The site on this target, a YdhG-like domain-containing protein, posed a mixed chemical problem. A small nonpolar patch lay among mostly acidic and polar residues spread over helix, loop and strand, so a binder had to cover greasy surface while also satisfying charges and exposed backbone groups. All structures and binding outcomes described here were computed, and none was measured.

Target sequence: MSNDWRATRVDEVRSLIVRAEPDITEEVKWRKPSNPDGVPTFSLDGLVLTLETYKDKIKVTFAKGASLPDPAKVFNASLDAGTRRAIDLKESDVLDPEAFVALVQAAVAVNRE

Starting nanobody sequence: QVQLVESGGGLVQAGDSLRLSCAASGRTSGTKGTGWFRQALGKEREFVAVIWFFGGLTYYTDSVKGRFTISRDNAKNTVYLQMNSLKPEDTAVYYCARTLILNISRYRSEELYNYWGQGTQVTVSS

The predicted pose of the binder on its target:
Amino acid sequence: MSNDWRATRVDEVRSLIVRAEPDITEEVKWRKPSNPDGVPTFSLDGLVLTLETYKDKIKVTFAKGASLPDPAKVFNASLDAGTRRAIDLKESDVLDPEAFVALVQAAVAVNRE
Amino acid sequence: QVQLVESGGGLVQAGDSLRLSCAASGRTSGTKGTGWFRQALGKEREFVAVIWFFGGLTYYTDSVKGRFTISRDNAKNTVYLQMNSLKPEDTAVYYCARTLILNISRYRSEELYNYWGQGTQVTVSS
């Protein structure tokens, strides 16, 4: 078994993002000497979200998360930020796939307005 | 800063099989997928197949579905194109290409791909 649950979780999140918006573009941005691997970014008509790997969690940050309806309370981080909202996923956390897909679709809709 | 080398081409008869290899070296972290393209004499280069590294998603041009299979070996940093039931119209120079960009809708566009091999000739006689 792989010991890197974070890579598996990132692929699961990526699969949901692509399912929500097949035309979305993923590329790494903001490479710098202190982070030569950069940050995976997802865009469709503007920035939608970033997907970052930390030692003990995955962080999914929606650039315009404050503008999105979140009735399932999927956002659990950056809750007091002005525009962004985030989802911290620890190893045992479960992500609601239908609620997450809805957030991605809503974020793309906001970019298109 | 990624180098791609194709191998496995050659001259075969219709109905035969070949396996092409695309070996990658250099700074391959961050690449998202490998595609195969082909160019027959006097024609524009066309998409053949792609494998996306996440999820192992694969897509094929219609004329090769059921005959060609794209796969990868992560340990060897190599992508393969297994070509079965070859036909004279499969004759072409085959190129592999890698992309730093994931967009599962745009895999046919050559502009998506950042790194290209030199090509390997496949010739299928009747």

Numbering runs sequentially along each chain, without an antibody numbering scheme. In the starting binder, F54 in CDR2 lay against the target's helical R14, S15 and V18. K32 in CDR1 formed a salt bridge with the target's E26, close to the like-charged R14. In CDR3, L102 touched R14 and paired backbones with E26, N103 hydrogen-bonded to T25 and the D23 backbone, I104 covered V18 and P22, and S105 hydrogen-bonded to D23 and the P22 backbone.

Every substitution was made in the binder, starting from the best design so far, called the reference.

## Trial 1: K32L and N103F

In this binder, K32L with N103F sharply reduced predicted binding, and no reliable complex emerged. Leucine could not replace the salt bridge to the target's E26, nor phenylalanine the side-chain hydrogen bonds near D23 and T25. Either loss could have mattered.

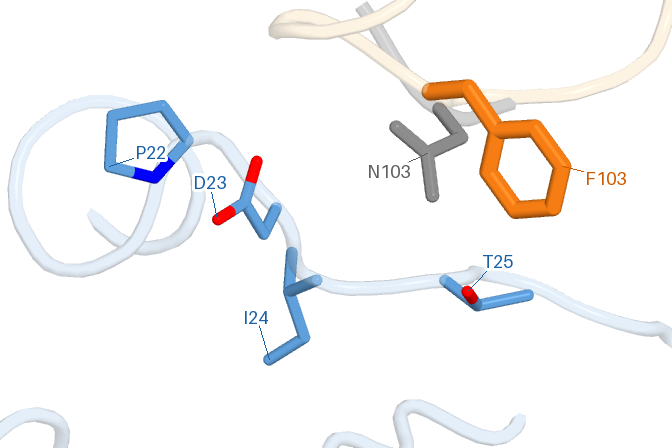
N103F beside the target's P22, D23, I24 and T25, with the old side chain gray, the new one orange and target residues blue. Throughout, dashed lines are the polar contacts of just the one model drawn; the text goes by what most predictions agree on, which may be fewer bonds.

## Trial 2: G30S, N103S and E110P

Grafting G30S, N103S and E110P onto the reference greatly loosened its modelled grip, leaving its placement uncertain. Of the original residues, only N103 had steady target contacts, and serine may have been too short to keep them. Removing a glycine and adding a proline could also have distorted the loops.

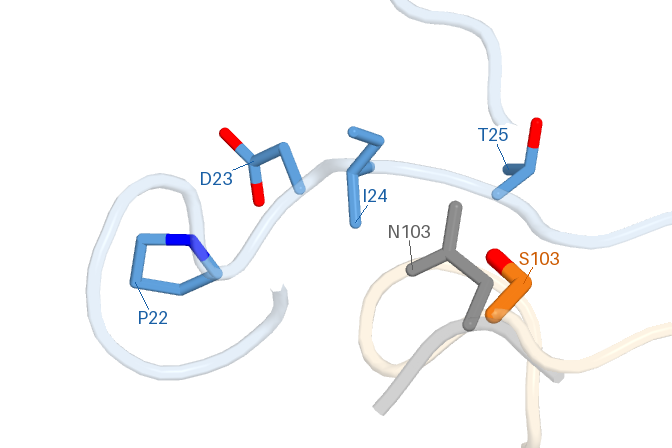
N103S beside the target's P22, D23, I24 and T25.

## Trial 3: I104V

As a result of I104V, predicted affinity was neither gained nor lost, and the reference stood. Valine covered the target's V18 and P22 as isoleucine had, suggesting that this patch did not need the extra carbon.

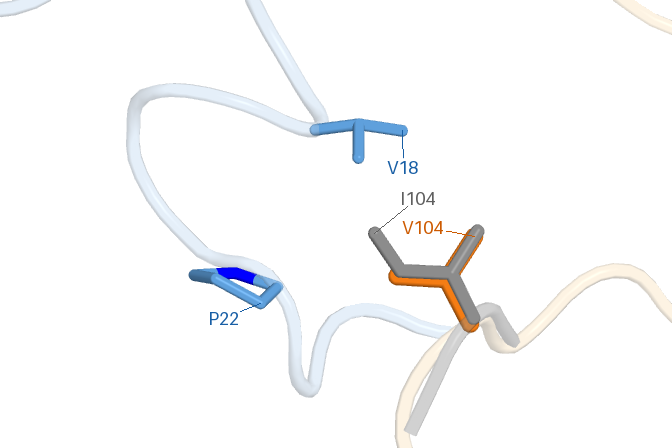
I104V with the target's V18 and P22.

## Trial 4: F54W and I101V

In silico, F54W with I101V lowered affinity steeply and gave no dependable binding arrangement. The larger indole may not have fitted where F54 lay on the target's helix. I101 had only grazed T25, E26 and E27, but its substitution could not be cleared of blame.

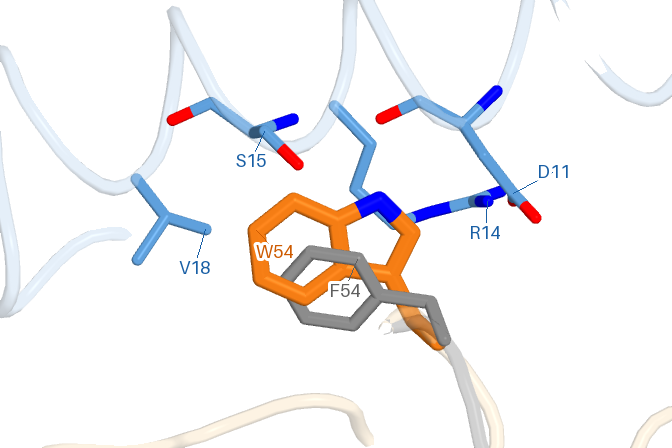
F54W, overlaid on the earlier pose, with the target's D11, R14, S15 and V18.

## Trial 5: L100M, I104D and S105D

Bearing L100M, I104D and S105D, the binder was predicted to bind far less strongly and could not be placed with confidence. L100 had been marginal to the interface. The aspartates, however, would have put one charge on the target's nonpolar V18 and P22 and another beside its acidic D23, both plausible penalties.

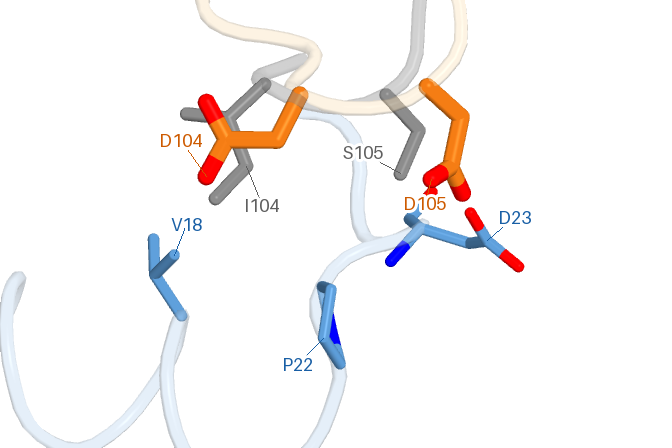
I104D and S105D, overlaid on the earlier pose, with the target's V18, P22 and D23.

## Trial 6: L102R and N103I

The sequence containing L102R and N103I bound much more loosely in the model, with no trustworthy pose. Arginine would have brought positive charge near the target's R14, while isoleucine lacked the hydrogen-bonding amide of N103. Every replacement of N103 had fared badly, though always alongside other substitutions.

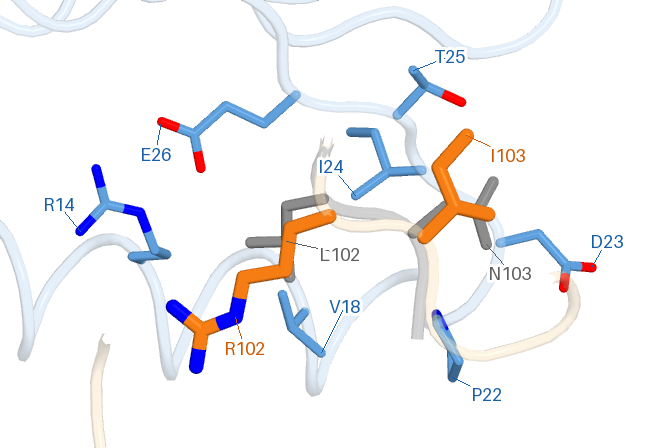
L102R and N103I, overlaid on the earlier pose, with target residues including R14, D23, T25 and E26.

## Trial 7: I104V, Y107R and S109N

In this binder, I104V, Y107R and S109N boosted predicted binding, and all three entered the reference. V104 kept its contacts with the target's V18 and P22 and added a backbone hydrogen bond to P22. N103 and S105 gained hydrogen bonds to the same target loop, while L102 lost contact with R14.

Positions 107 and 109 had no steady target contact before or after. Since I104V alone had been neutral, they may have helped indirectly, perhaps by adjusting the shape of CDR3.

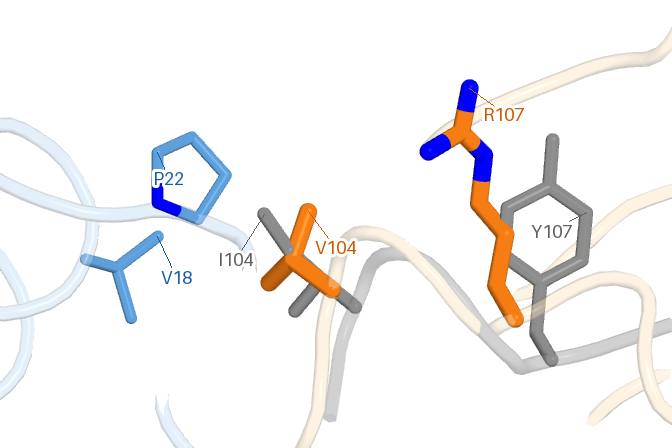
I104V and Y107R, with the target's V18 and P22.

## Trial 8: F54I, G55R and V104A

Grafting F54I, G55R and V104A onto the reference severely loosened its predicted grip, and no convincing complex formed. F54 had spanned the target's D11, R14, S15 and V18, and shrinking both it and V104 probably left V18 poorly covered. Arginine also added bulk where G55 had just brushed D11.

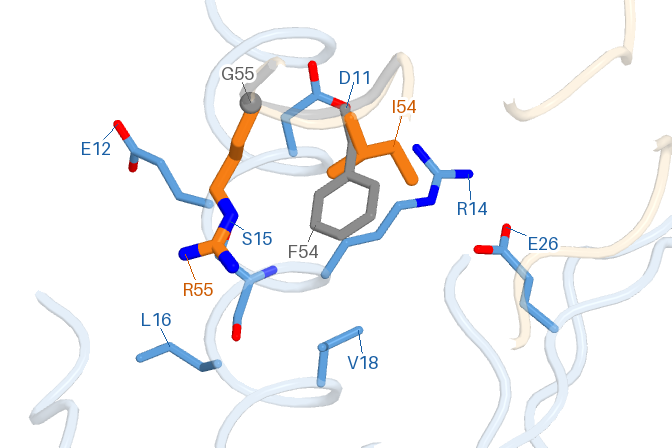
F54I and G55R, overlaid on the earlier pose, with target residues including D11, R14, S15 and V18.

## Trial 9: F54M and V104T

As a result of F54M and V104T, much of the predicted affinity was lost, along with any reliable pose. Methionine traded a flat ring for a flexible chain, and threonine would have brought a hydroxyl to the target's V18 and P22. Either could have weakened the nonpolar contact.

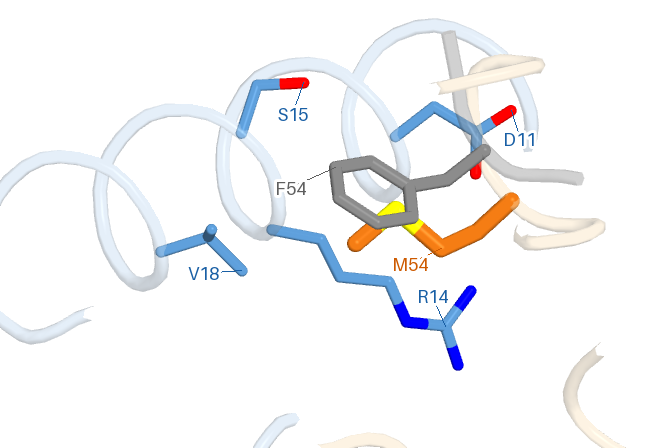
F54M with the target's D11, R14, S15 and V18.

## Trial 10: F54V

In silico, F54V lowered affinity drastically and left the binding position unresolved. This single substitution isolated the importance of F54. Valine was hydrophobic but presumably too small to span the target's helix from D11 to V18.

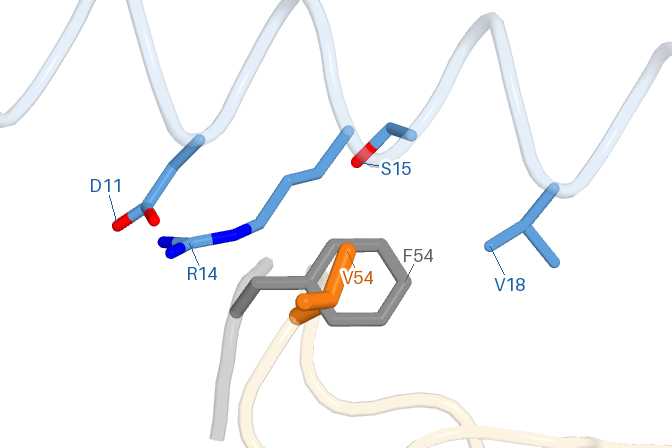
F54V with the target's D11, R14, S15 and V18.

## Trial 11: L100Y

Bearing L100Y, the binder was predicted to bind with about the same strength, so the substitution was not kept. Tyrosine, like leucine, only skimmed the target's E26, consistent with a peripheral position. L102 regained contact with R14 to no evident benefit.

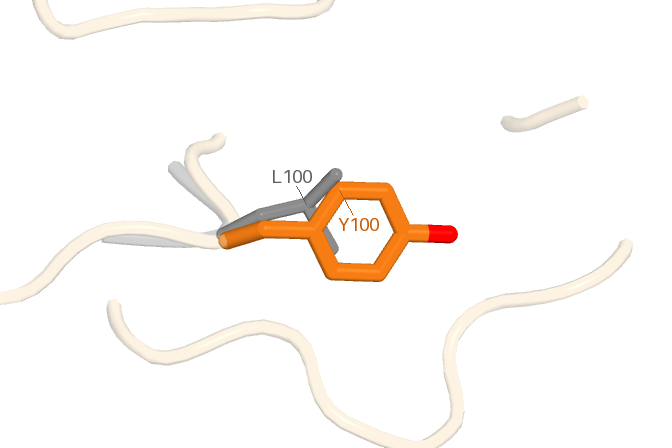
L100Y, with no target residue near enough to be drawn.

## Trial 12: G56D and S105N

The sequence containing G56D and S105N bound more tightly in the model and became the reference. N105 kept the backbone pairing with the target's P22 and still lay against P22 and D23. It hydrogen-bonded to D23 itself, whereas the serine side chain had bonded to the loop's backbone.

N103 gave up some contact with D23, including a hydrogen bond, and V104 lost its backbone bond to P22. Position 56 had no steady contact in either form. The new amide may have suited D23, but the credit could not be divided.

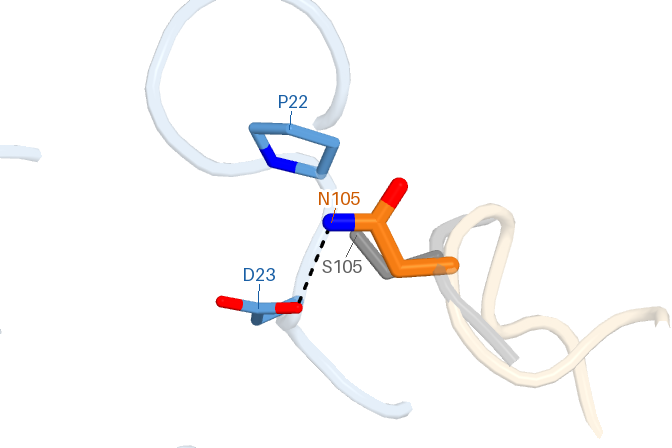
S105N with the target's P22 and D23.

## Trial 13: K32F, G55K and R106N

In this binder, K32F, G55K and R106N strongly reduced predicted binding. F32 rested against the target's E26, removing both the salt bridge and the like-charge pairing with R14. K55 lightly touched D11 and S15, and position 106 stayed clear of the target. These modest changes did not readily explain so large a drop.

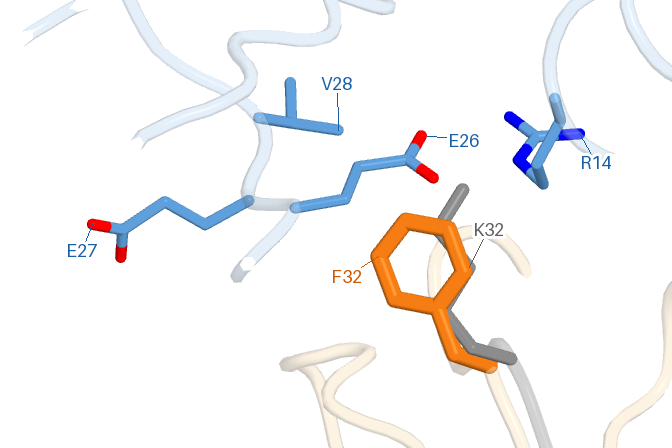
K32F with the target's R14, E26, E27 and V28.

## Trial 14: N105K and R106Y

Grafting N105K and R106Y onto the reference loosened its computed grip considerably. K105 formed a salt bridge with the target's D23 and kept the backbone bond to P22, but no longer nestled against that proline. Y106 made only glancing contact with D23. An exposed salt bridge may have been a poor trade for the compact amide's fit, although the tyrosine could also have been responsible.

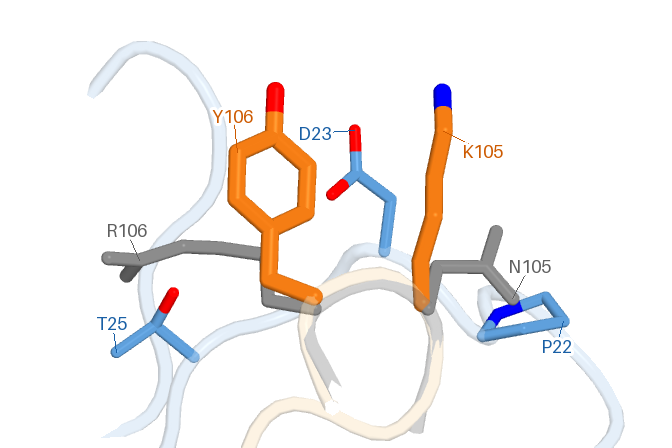
N105K and R106Y with the target's P22, D23 and T25.

## Trial 15: F54W, L102F and N105D

As a result of F54W, L102F and N105D, predicted affinity fell steeply, and no credible pose remained. Two enlarged side chains may have crowded the target's R14, which both original residues had touched. Aspartate again would have faced the negative charge of D23.

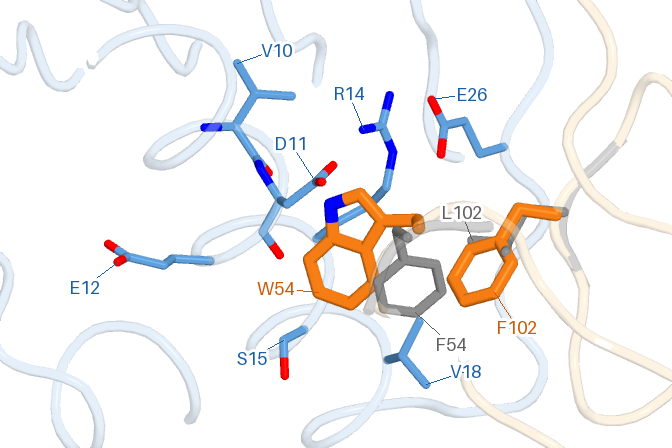
F54W and L102F, overlaid on the earlier pose, with target residues including R14, S15, V18 and E26.

## Trial 16: K32H and V104I

In silico, K32H with V104I left affinity essentially unaltered, and neither was kept. H32 lay against the target's E26 without a salt bridge, and I104 reached P22 as well as V18. Unless the effects cancelled, the salt bridge was dispensable, perhaps because nearby R14 had offset its benefit. Its loss alone was therefore an unlikely explanation for trials 1 and 13.

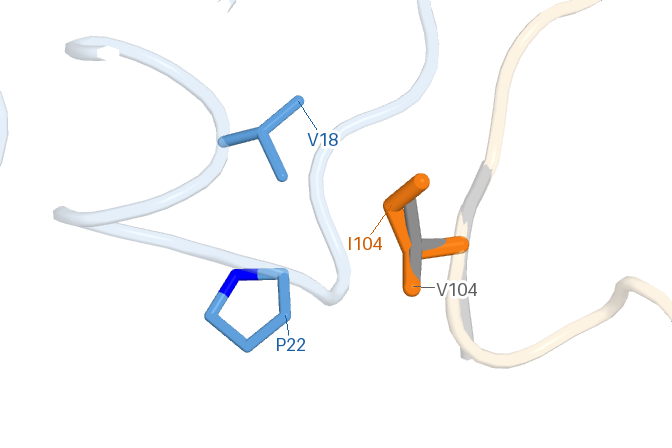
V104I with the target's V18 and P22.

## Trial 17: G55S

Bearing G55S, the binder was predicted to bind more strongly and became the reference. Serine lightly touched the target's S15, where glycine had grazed D11. So faint a contact hardly explained the gain, and serine may instead have steadied the loop carrying F54.

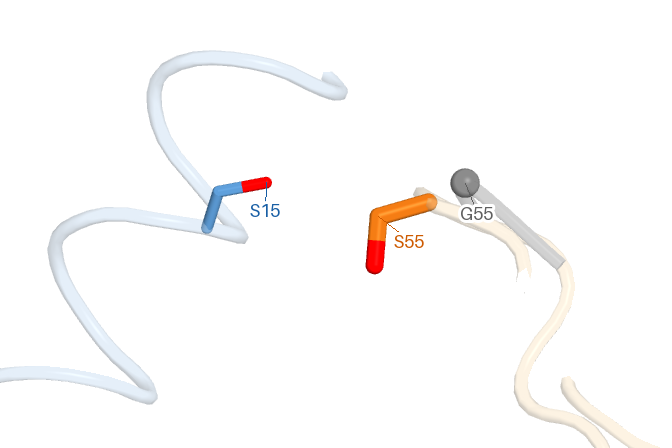
G55S with the target's S15.

## What the target wanted

The design from trial 17 was the best overall, carrying G55S, G56D, I104V, S105N, Y107R and S109N. Its predicted binding was far better than the start's, and its interface was modelled with confidence.

Final sequence: QVQLVESGGGLVQAGDSLRLSCAASGRTSGTKGTGWFRQALGKEREFVAVIWFFSDLTYYTDSVKGRFTISRDNAKNTVYLQMNSLKPEDTAVYYCARTLILNVNRRRNEELYNYWGQGTQVTVSS

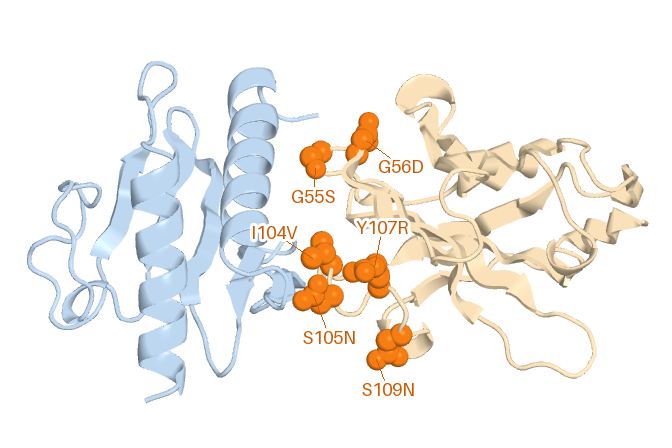
The final complex, with the target pale blue, the binder pale orange and side chains that differ from the start as orange spheres.

The predictions favored phenylalanine at binder position 54, across the target's helix, and valine or isoleucine at 104, over V18 and P22. They favored retaining L102, paired with the backbone of E26, and neutral hydrogen-bonding side chains along the target's loop: asparagine at 103 for T25 and the D23 backbone, and asparagine, or earlier serine, at 105. Position 55 did best with a small serine, while 32 accepted lysine or histidine and 100 accepted leucine or tyrosine.

The clearest thing to avoid was shrinking F54 to valine. With less certainty, because the substitutions came in groups, the predictions also disfavored other replacements of F54 or N103, bulkier residues at 102, polar or very small ones at 104, long basic ones at 55, and either charge at 105.